Side-chain edits in a minibinder against a HicB family antitoxin

The target was a type II toxin-antitoxin system HicB family antitoxin.

Target sequence: MLVKITAIIQKEEDWYVAKCIENNVASQGKTIEDAISNLTEAVQLYYEDDDAIIENHQTLITTLEVAI

Starting binder sequence: PSAAERGEALVRRLAAEHVPDYALRIYAKPRGDKVFVFVDILDPENKITMVFALGEDESLWRELARKLMGILRRELARR

Structure prediction before any mutation:
């Protein structure tokens, strides 16, 4: 079964952190590709747990510029 | 001890050192040449899971885990 997830990737110094916003699973890698691959494996392991809940929410993403 | 047990123990020790005020469930699952350490934040209102992917080079695990403790603390502070 395929599950579509939304990943937000942020650079933390020399590392990339990838977070699945649908289930709050996060992982990391030295490259964006590694962070995505690790997140994918982590999410797969997360849903192998019988207690995992699959939620279906509408996700809208935007960016804003704010003067500070 | 297995690689999974060693990774789990490392993360548990660092979590106790860096985020001692939170109830956390920590366990590890090996997959391929990596160890994935799951850190479940025990929040009855919101379940949050952070997963640390520890690679095959165990000499790098401590540095990685320490960096990830900062990310974990930041997530906990948002709640």
């Amino acid at each position: 079964m395929l599950v579509k997830i939304t990943a937000i990737i942020q650079k933390e110094e020399d590392w990339y952190v990838a977070k699945c916003i649908e289930n709050n699973v996060a992982s990391q890698g030295k490259t964006i590709e590694d962070a995505i691959s690790n997140l994918t494996e982590a999410v797969q392991l997360y849903y192998e747990d019988d207690d995992a809940i699959i939620e279906n929410h509408q996700t809208l993403i935007t960016t804003l510029e704010v003067a500070i | 001890p297995s690689a999974a047990e060693r990774g789990e123990a490392l993360v548990r020790r660092l979590a106790a050192e860096h985020v001692p005020d939170y109830a956390l469930r920590i366990y590890a699952k090996p997959r391929g040449d990596k160890v994935f350490v799951f850190v479940d934040i025990l929040d009855p209102e919101n379940k949050i899971t952070m997963v640390f992917a520890l690679g095959e080079d165990e000499s790098l695990w401590r540095e990685l885990a320490r960096k990830l403790m900062g990310i974990l603390r930041r997530e906990l502070a948002r709640r």

All structures and binding outcomes here are predictions from modelled interfaces, not measurements.

Trial 1. The p.Arg31Asn variant was predicted to associate with the target about as readily as the starting design, which remained the baseline. On the binder's first strand, Arg31 had hydrogen-bonded to target Gln44, formed a salt bridge with Glu48 and rested against Leu45. Asparagine kept only the Leu45 contact, which suggested that the arginine's polar interactions added little.

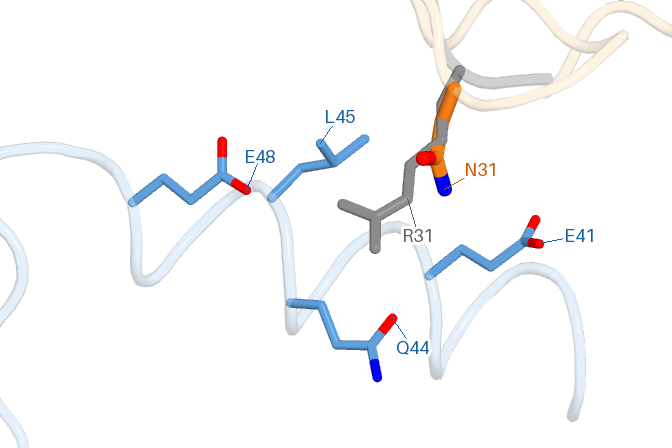
The p.Arg31Asn site, with the old side chain in gray, the new one in orange, and target Glu41, Gln44, Leu45 and Glu48 in blue. Here and below, any dashes link polar atoms that lie close in one sampled model; the text counts only contacts that most of the models share.

Trial 2. Against the baseline, p.Leu64Asp was predicted to be better, and it was carried forward. Leu64, in the binder's second helix, had lain against target Trp15 and Gln28. Aspartate kept the Trp15 contact and formed a salt bridge with target Lys30, so an acid may have suited this partly polar patch. The binder's third strand also adjusted: Thr49 traded target Tyr46 for Val25 and a backbone hydrogen bond with Asn24, Met50 met target Gln28, and Ala53 lost its backbone bond to that residue.

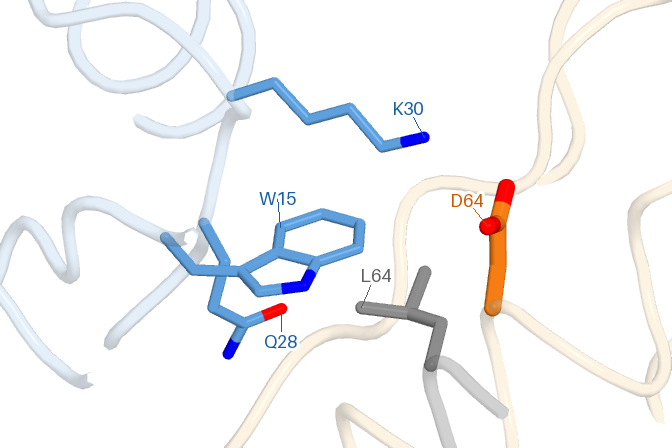
The p.Leu64Asp edit beside target Trp15, Gln28 and Lys30.

Trial 3. With p.Ile71Glu, binding was expected to be compromised, so the baseline stood. Ile71, in the second helix, had packed against target Glu12, Trp15 and Val17. Glutamate lost the tryptophan and put a negative charge near Glu12, probably exchanging useful nonpolar contact for repulsion. Binder Glu75 gained a salt bridge with target Lys19, but other contacts went, including the bridge from binder Asp64 to target Lys30.

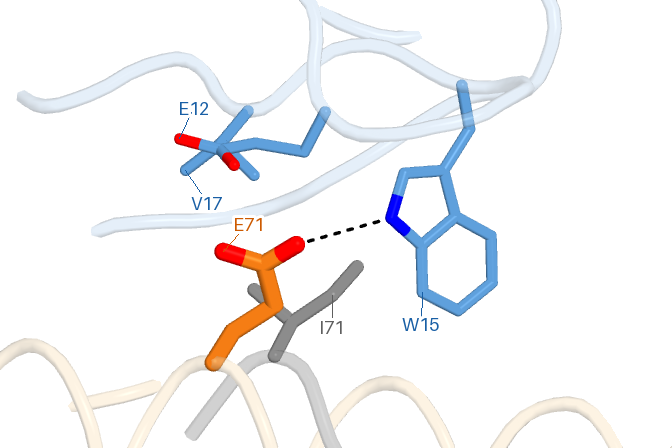
The p.Ile71Glu edit beside target Glu12, Trp15 and Val17.

Trial 4. The p.Ala53Glu variant was modelled as a looser binder than the baseline and was dropped. Ala53, on the third strand, had sat against target Asn38. The variant could not be placed reliably on the target, leaving no new contacts to interpret. A long, charged side chain may not have fitted where a methyl group had, but that was only a guess.

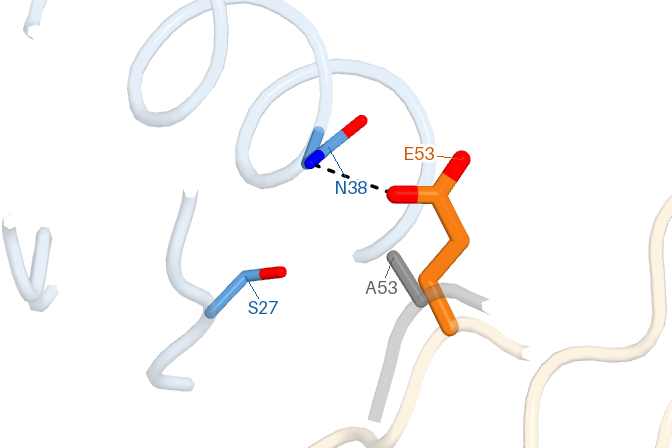
The p.Ala53Glu edit with target Ser27 and Asn38.

Trial 5. Tighter binding was computed for p.Lys67Ala, which joined Asp64 in the baseline. In the second helix, Lys67 had made a salt bridge with target Asp14 and leaned on Trp15, whereas alanine touched only Trp15. Binder Arg31, Phe36 and Asp64 also lost their respective contacts with target Gln44, Ala42 and Lys30. These losses did not explain the gain, though a small side chain may have sat more comfortably beside the tryptophan ring.

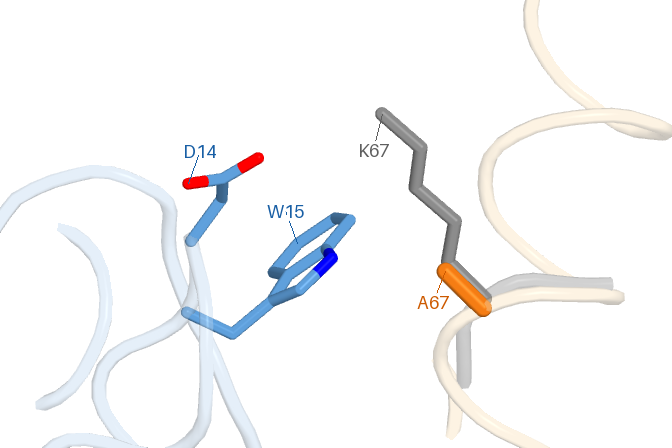
The p.Lys67Ala edit next to target Asp14 and Trp15.

Trial 6. The p.Val51Leu variant was predicted to associate far less readily than the baseline and was set aside. Val51, on the third strand, had paired its backbone with target Ala26, made a backbone hydrogen bond to Ser27 and packed against Ala42. Leucine kept all this and reached target Leu45, but binder Lys29 lost its hydrogen bond and packing with Leu45, and binder Phe38 came off target Tyr46. The extra bulk apparently disturbed the neighbouring grip on the target helix.

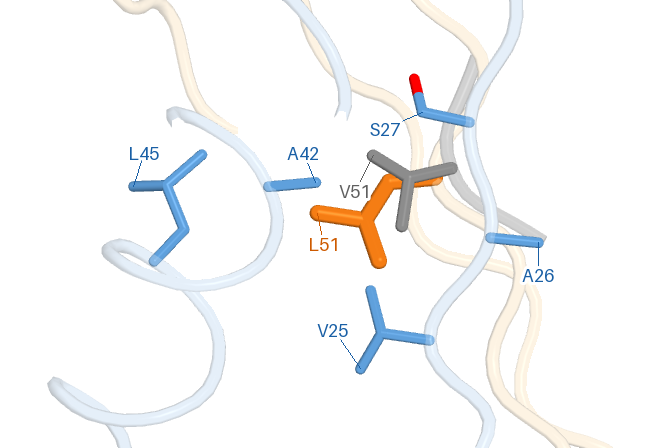
The p.Val51Leu edit among target Val25, Ala26, Ser27, Ala42 and Leu45.

Trial 7. Together, p.Val51Tyr and p.Leu68Val were predicted to be far worse than the baseline, and neither was kept. Val51 had sat against target Ala42, while Leu68, in the second helix, had contacted target Trp15 and Gln28. No dependable bound arrangement emerged for the variant. Crowding by tyrosine would agree with the previous trial, but shortening residue 68 could also have cost packing, and the two effects could not be separated.

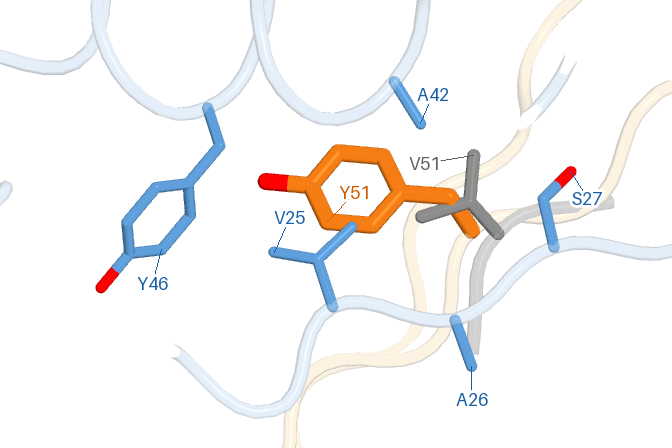
The p.Val51Tyr edit with target Val25, Ala26, Ser27, Ala42 and Tyr46.

Trial 8. Making p.Val51Ile was expected to impair binding, so valine stayed. Isoleucine preserved the backbone bonds and the contact with target Ala42, and added Val25. Despite gains elsewhere, including a salt bridge from binder Lys34 to target Glu41, binder Lys29 and Phe38 again let go of target Leu45 and Tyr46. Sharing valine's beta branch may have made isoleucine less damaging than leucine, but one extra carbon still seemed too much.

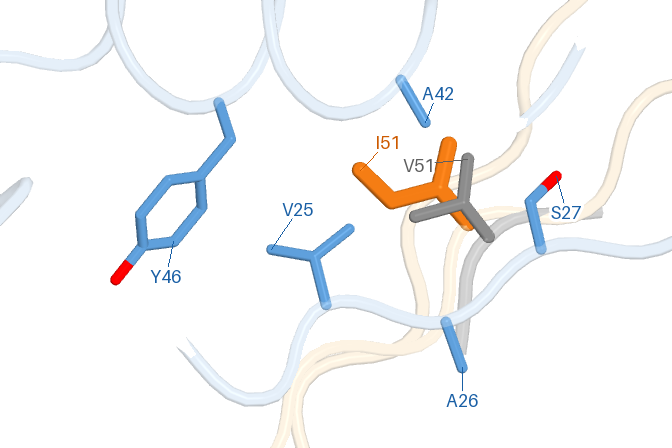
The p.Val51Ile edit among target Val25, Ala26, Ser27, Ala42 and Tyr46.

Trial 9. With p.Asp64Trp, the binder was modelled as far looser than the baseline, which was retained. Both residues packed against target Trp15 from the second helix, and binder Glu75 even gained a salt bridge with target Lys19, so the contacts did not account for the drop. Since aspartate had also outranked leucine, the position plausibly preferred a small, charged group to hydrophobic bulk.

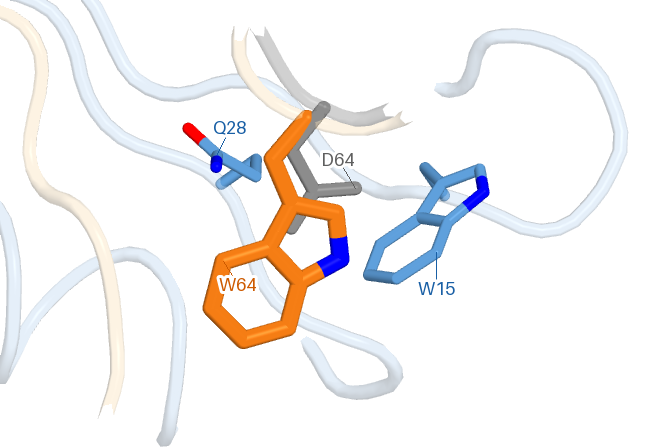
The p.Asp64Trp edit near target Trp15 and Gln28, with the old binder laid onto the new pose.

Trial 10. Essentially unaltered binding was computed for p.Phe52Tyr, and the baseline kept phenylalanine. On the third strand, Phe52 had only grazed target Gln28, while tyrosine settled against it. A hydroxyl is chemically compatible with a glutamine amide, but the closer contact brought no evident benefit, suggesting that this side chain was peripheral to the interface.

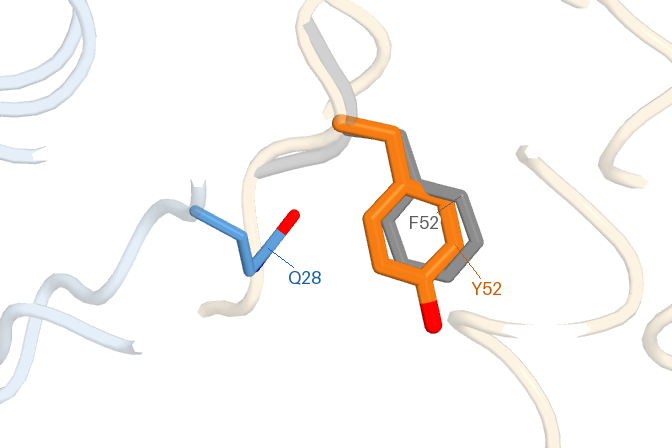
The p.Phe52Tyr edit beside target Gln28.

Trial 11. The variant carrying p.Lys47Pro and p.Ile48Ala was predicted to associate more readily than the baseline, and both edits were carried forward. Lys47, in a loop, and Ile48, at the start of the third strand, had each just brushed target Asn24. Pro47 made a backbone hydrogen bond to Asn24, Ala48 stayed marginal, and binder Met50 lost its contact with target Ala26. Proline may have steadied the entry into the strand, although neither edit was tested alone.

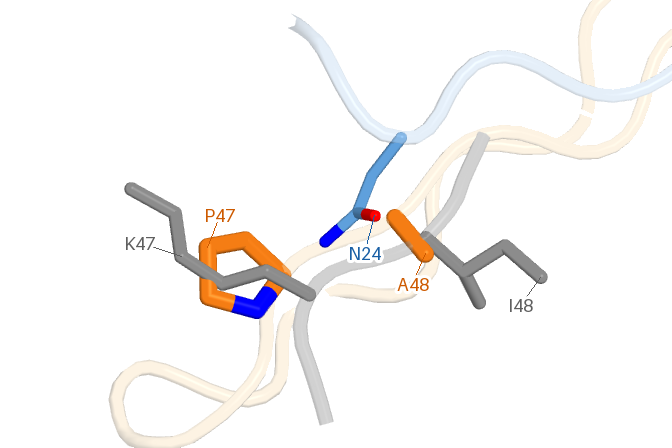
The p.Lys47Pro and p.Ile48Ala edits near target Asn24.

Trial 12. Compared with the new baseline, p.Arg74Val was predicted to be roughly equivalent, and it was not adopted. Arg74, in the second helix, had formed salt bridges with target Glu12 and Glu13, while valine made no lasting contact with the target. As in the first trial, the charge pairs looked dispensable, perhaps because water solvated those groups about as well as they satisfied each other.

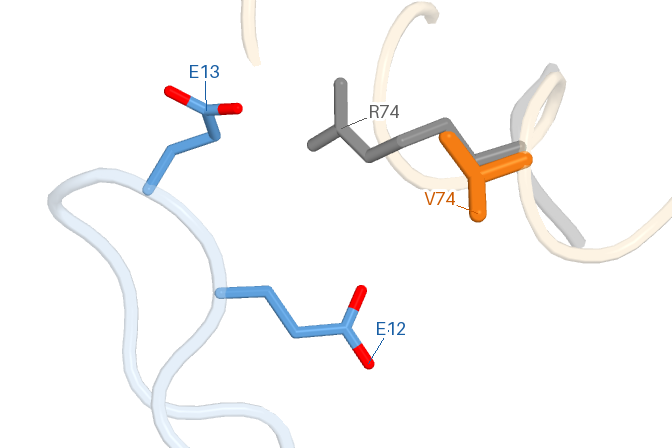
The p.Arg74Val edit with target Glu12 and Glu13.

Trial 13. Combining p.Asn46Gln with p.Asp64Leu was expected to compromise binding severely, so the baseline held. In the binder loop, Asn46 had lightly touched target Asn24, and glutamine found no consistent partner. Leu64 packed against target Trp15 just as aspartate had, so the contacts said little about the size of the loss. Trials 2 and 9 made the removal of aspartate a reasonable suspect, but the loop edit could have contributed.

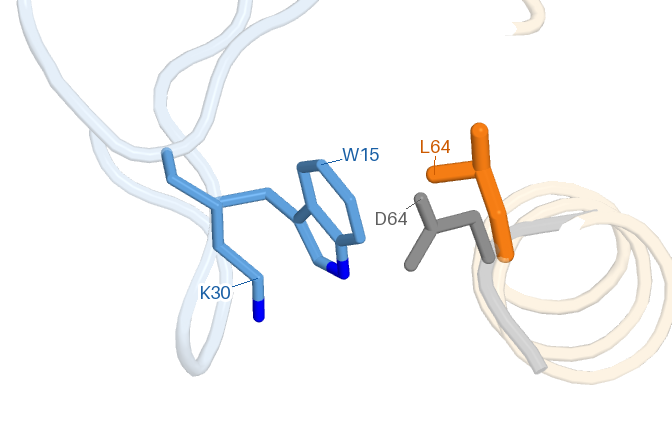
The p.Asp64Leu edit beside target Trp15 and Lys30.

Trial 14. The p.Val51Gly binder was modelled as looser than the baseline and was discarded. Glycine kept the backbone bonds to target Ala26 and Ser27 but had no side chain to offer Ala42. Binder Phe36 and Phe38 contacted that alanine instead, while binder Leu68 and Ile71 lost target Trp15 and Glu12, respectively. Glycine probably underfilled the site and made the strand more flexible, so too little volume seemed costly here as well as too much.

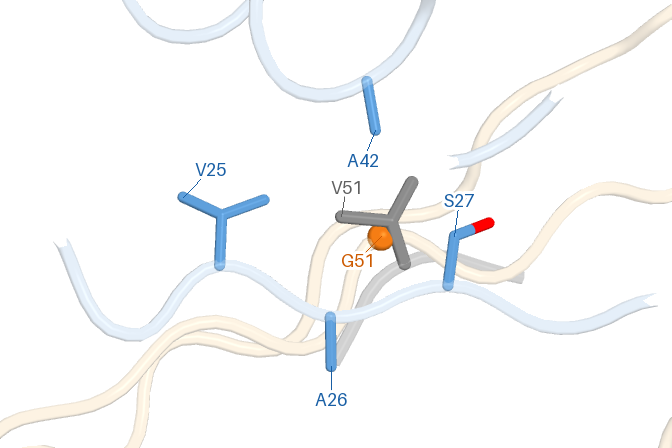
The p.Val51Gly edit among target Val25, Ala26, Ser27 and Ala42.

Trial 15. Weaker binding was computed for p.Ala67Leu, leaving the baseline unchanged. Ala67 had nestled against target Trp15 from the second helix, whereas leucine only skimmed Trp15 and Glu13. Although more hydrophobic, the branched side chain apparently could not settle into the space that a methyl group had occupied.

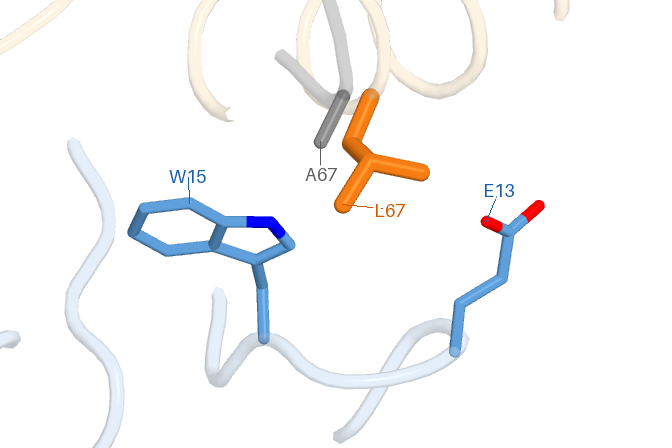
The p.Ala67Leu edit next to target Glu13 and Trp15.

Trial 16. The p.Ala67Phe variant was predicted to associate far less readily than the baseline, so alanine was retained. Both side chains packed against target Trp15, and the contacts alone did not explain the difference. Aromatic rings often pair well, but lysine, leucine and phenylalanine all ranked below alanine here, which pointed to a limit on size.

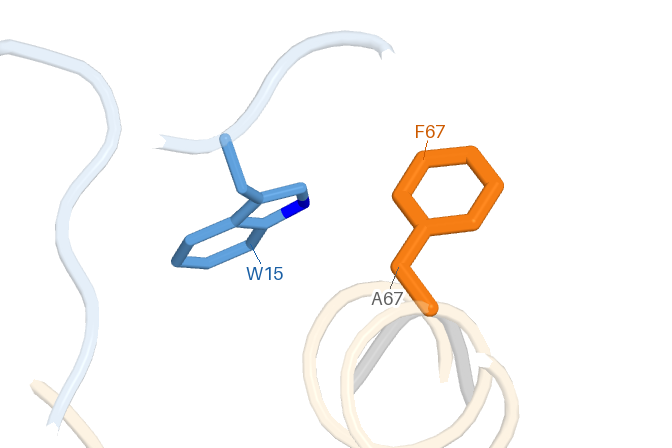
The p.Ala67Phe edit beside target Trp15.

The best design overall came from trial 11 and carried p.Lys47Pro, p.Ile48Ala, p.Leu64Asp and p.Lys67Ala. It was predicted to bind far better than the starting design, with a confidently modelled interface.

Final binder sequence: PSAAERGEALVRRLAAEHVPDYALRIYAKPRGDKVFVFVDILDPENPATMVFALGEDESLWREDARALMGILRRELARR

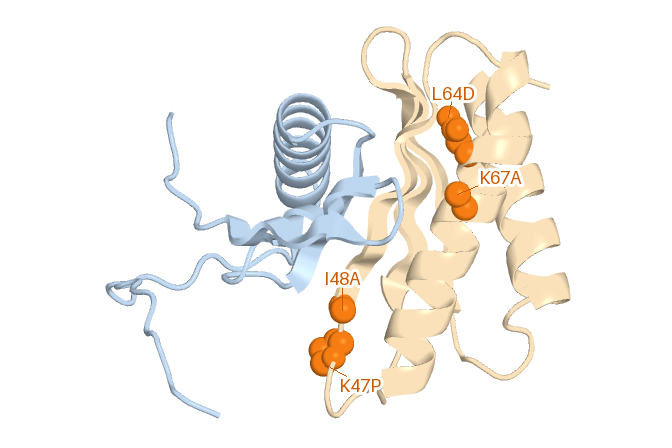
The whole final complex, with the target in pale blue, the binder in pale orange and the side chains that differ from the start as orange spheres.

For this target, the predictions favored a binder strand that hydrogen-bonded through the backbones of Thr49 and Val51 to target Asn24, Ala26 and Ser27, preceded by Pro47 and Ala48 as a pair. Position 51 called for valine's compact, branched shape against target Ala42, and nearby position 53 did better with alanine than glutamate. Binder Lys29, Phe36 and Phe38 covered the target helix around Leu45 and Tyr46. They were never edited, but both variants that pulled Lys29 and Phe38 off those residues ranked lower.

Around target Trp15, the predictions favored a small acid at binder position 64, alanine at 67 and nonpolar isoleucine at 71, with Leu68 packing alongside, though it was never tested alone. The salt bridges from binder Arg31 and Arg74 appeared optional, and position 52 accepted either phenylalanine or tyrosine. The things to avoid were enlarging or removing the side chain at 51, putting bulky hydrophobic residues at 64 or 67, and placing a negative charge at 71 next to target Glu12.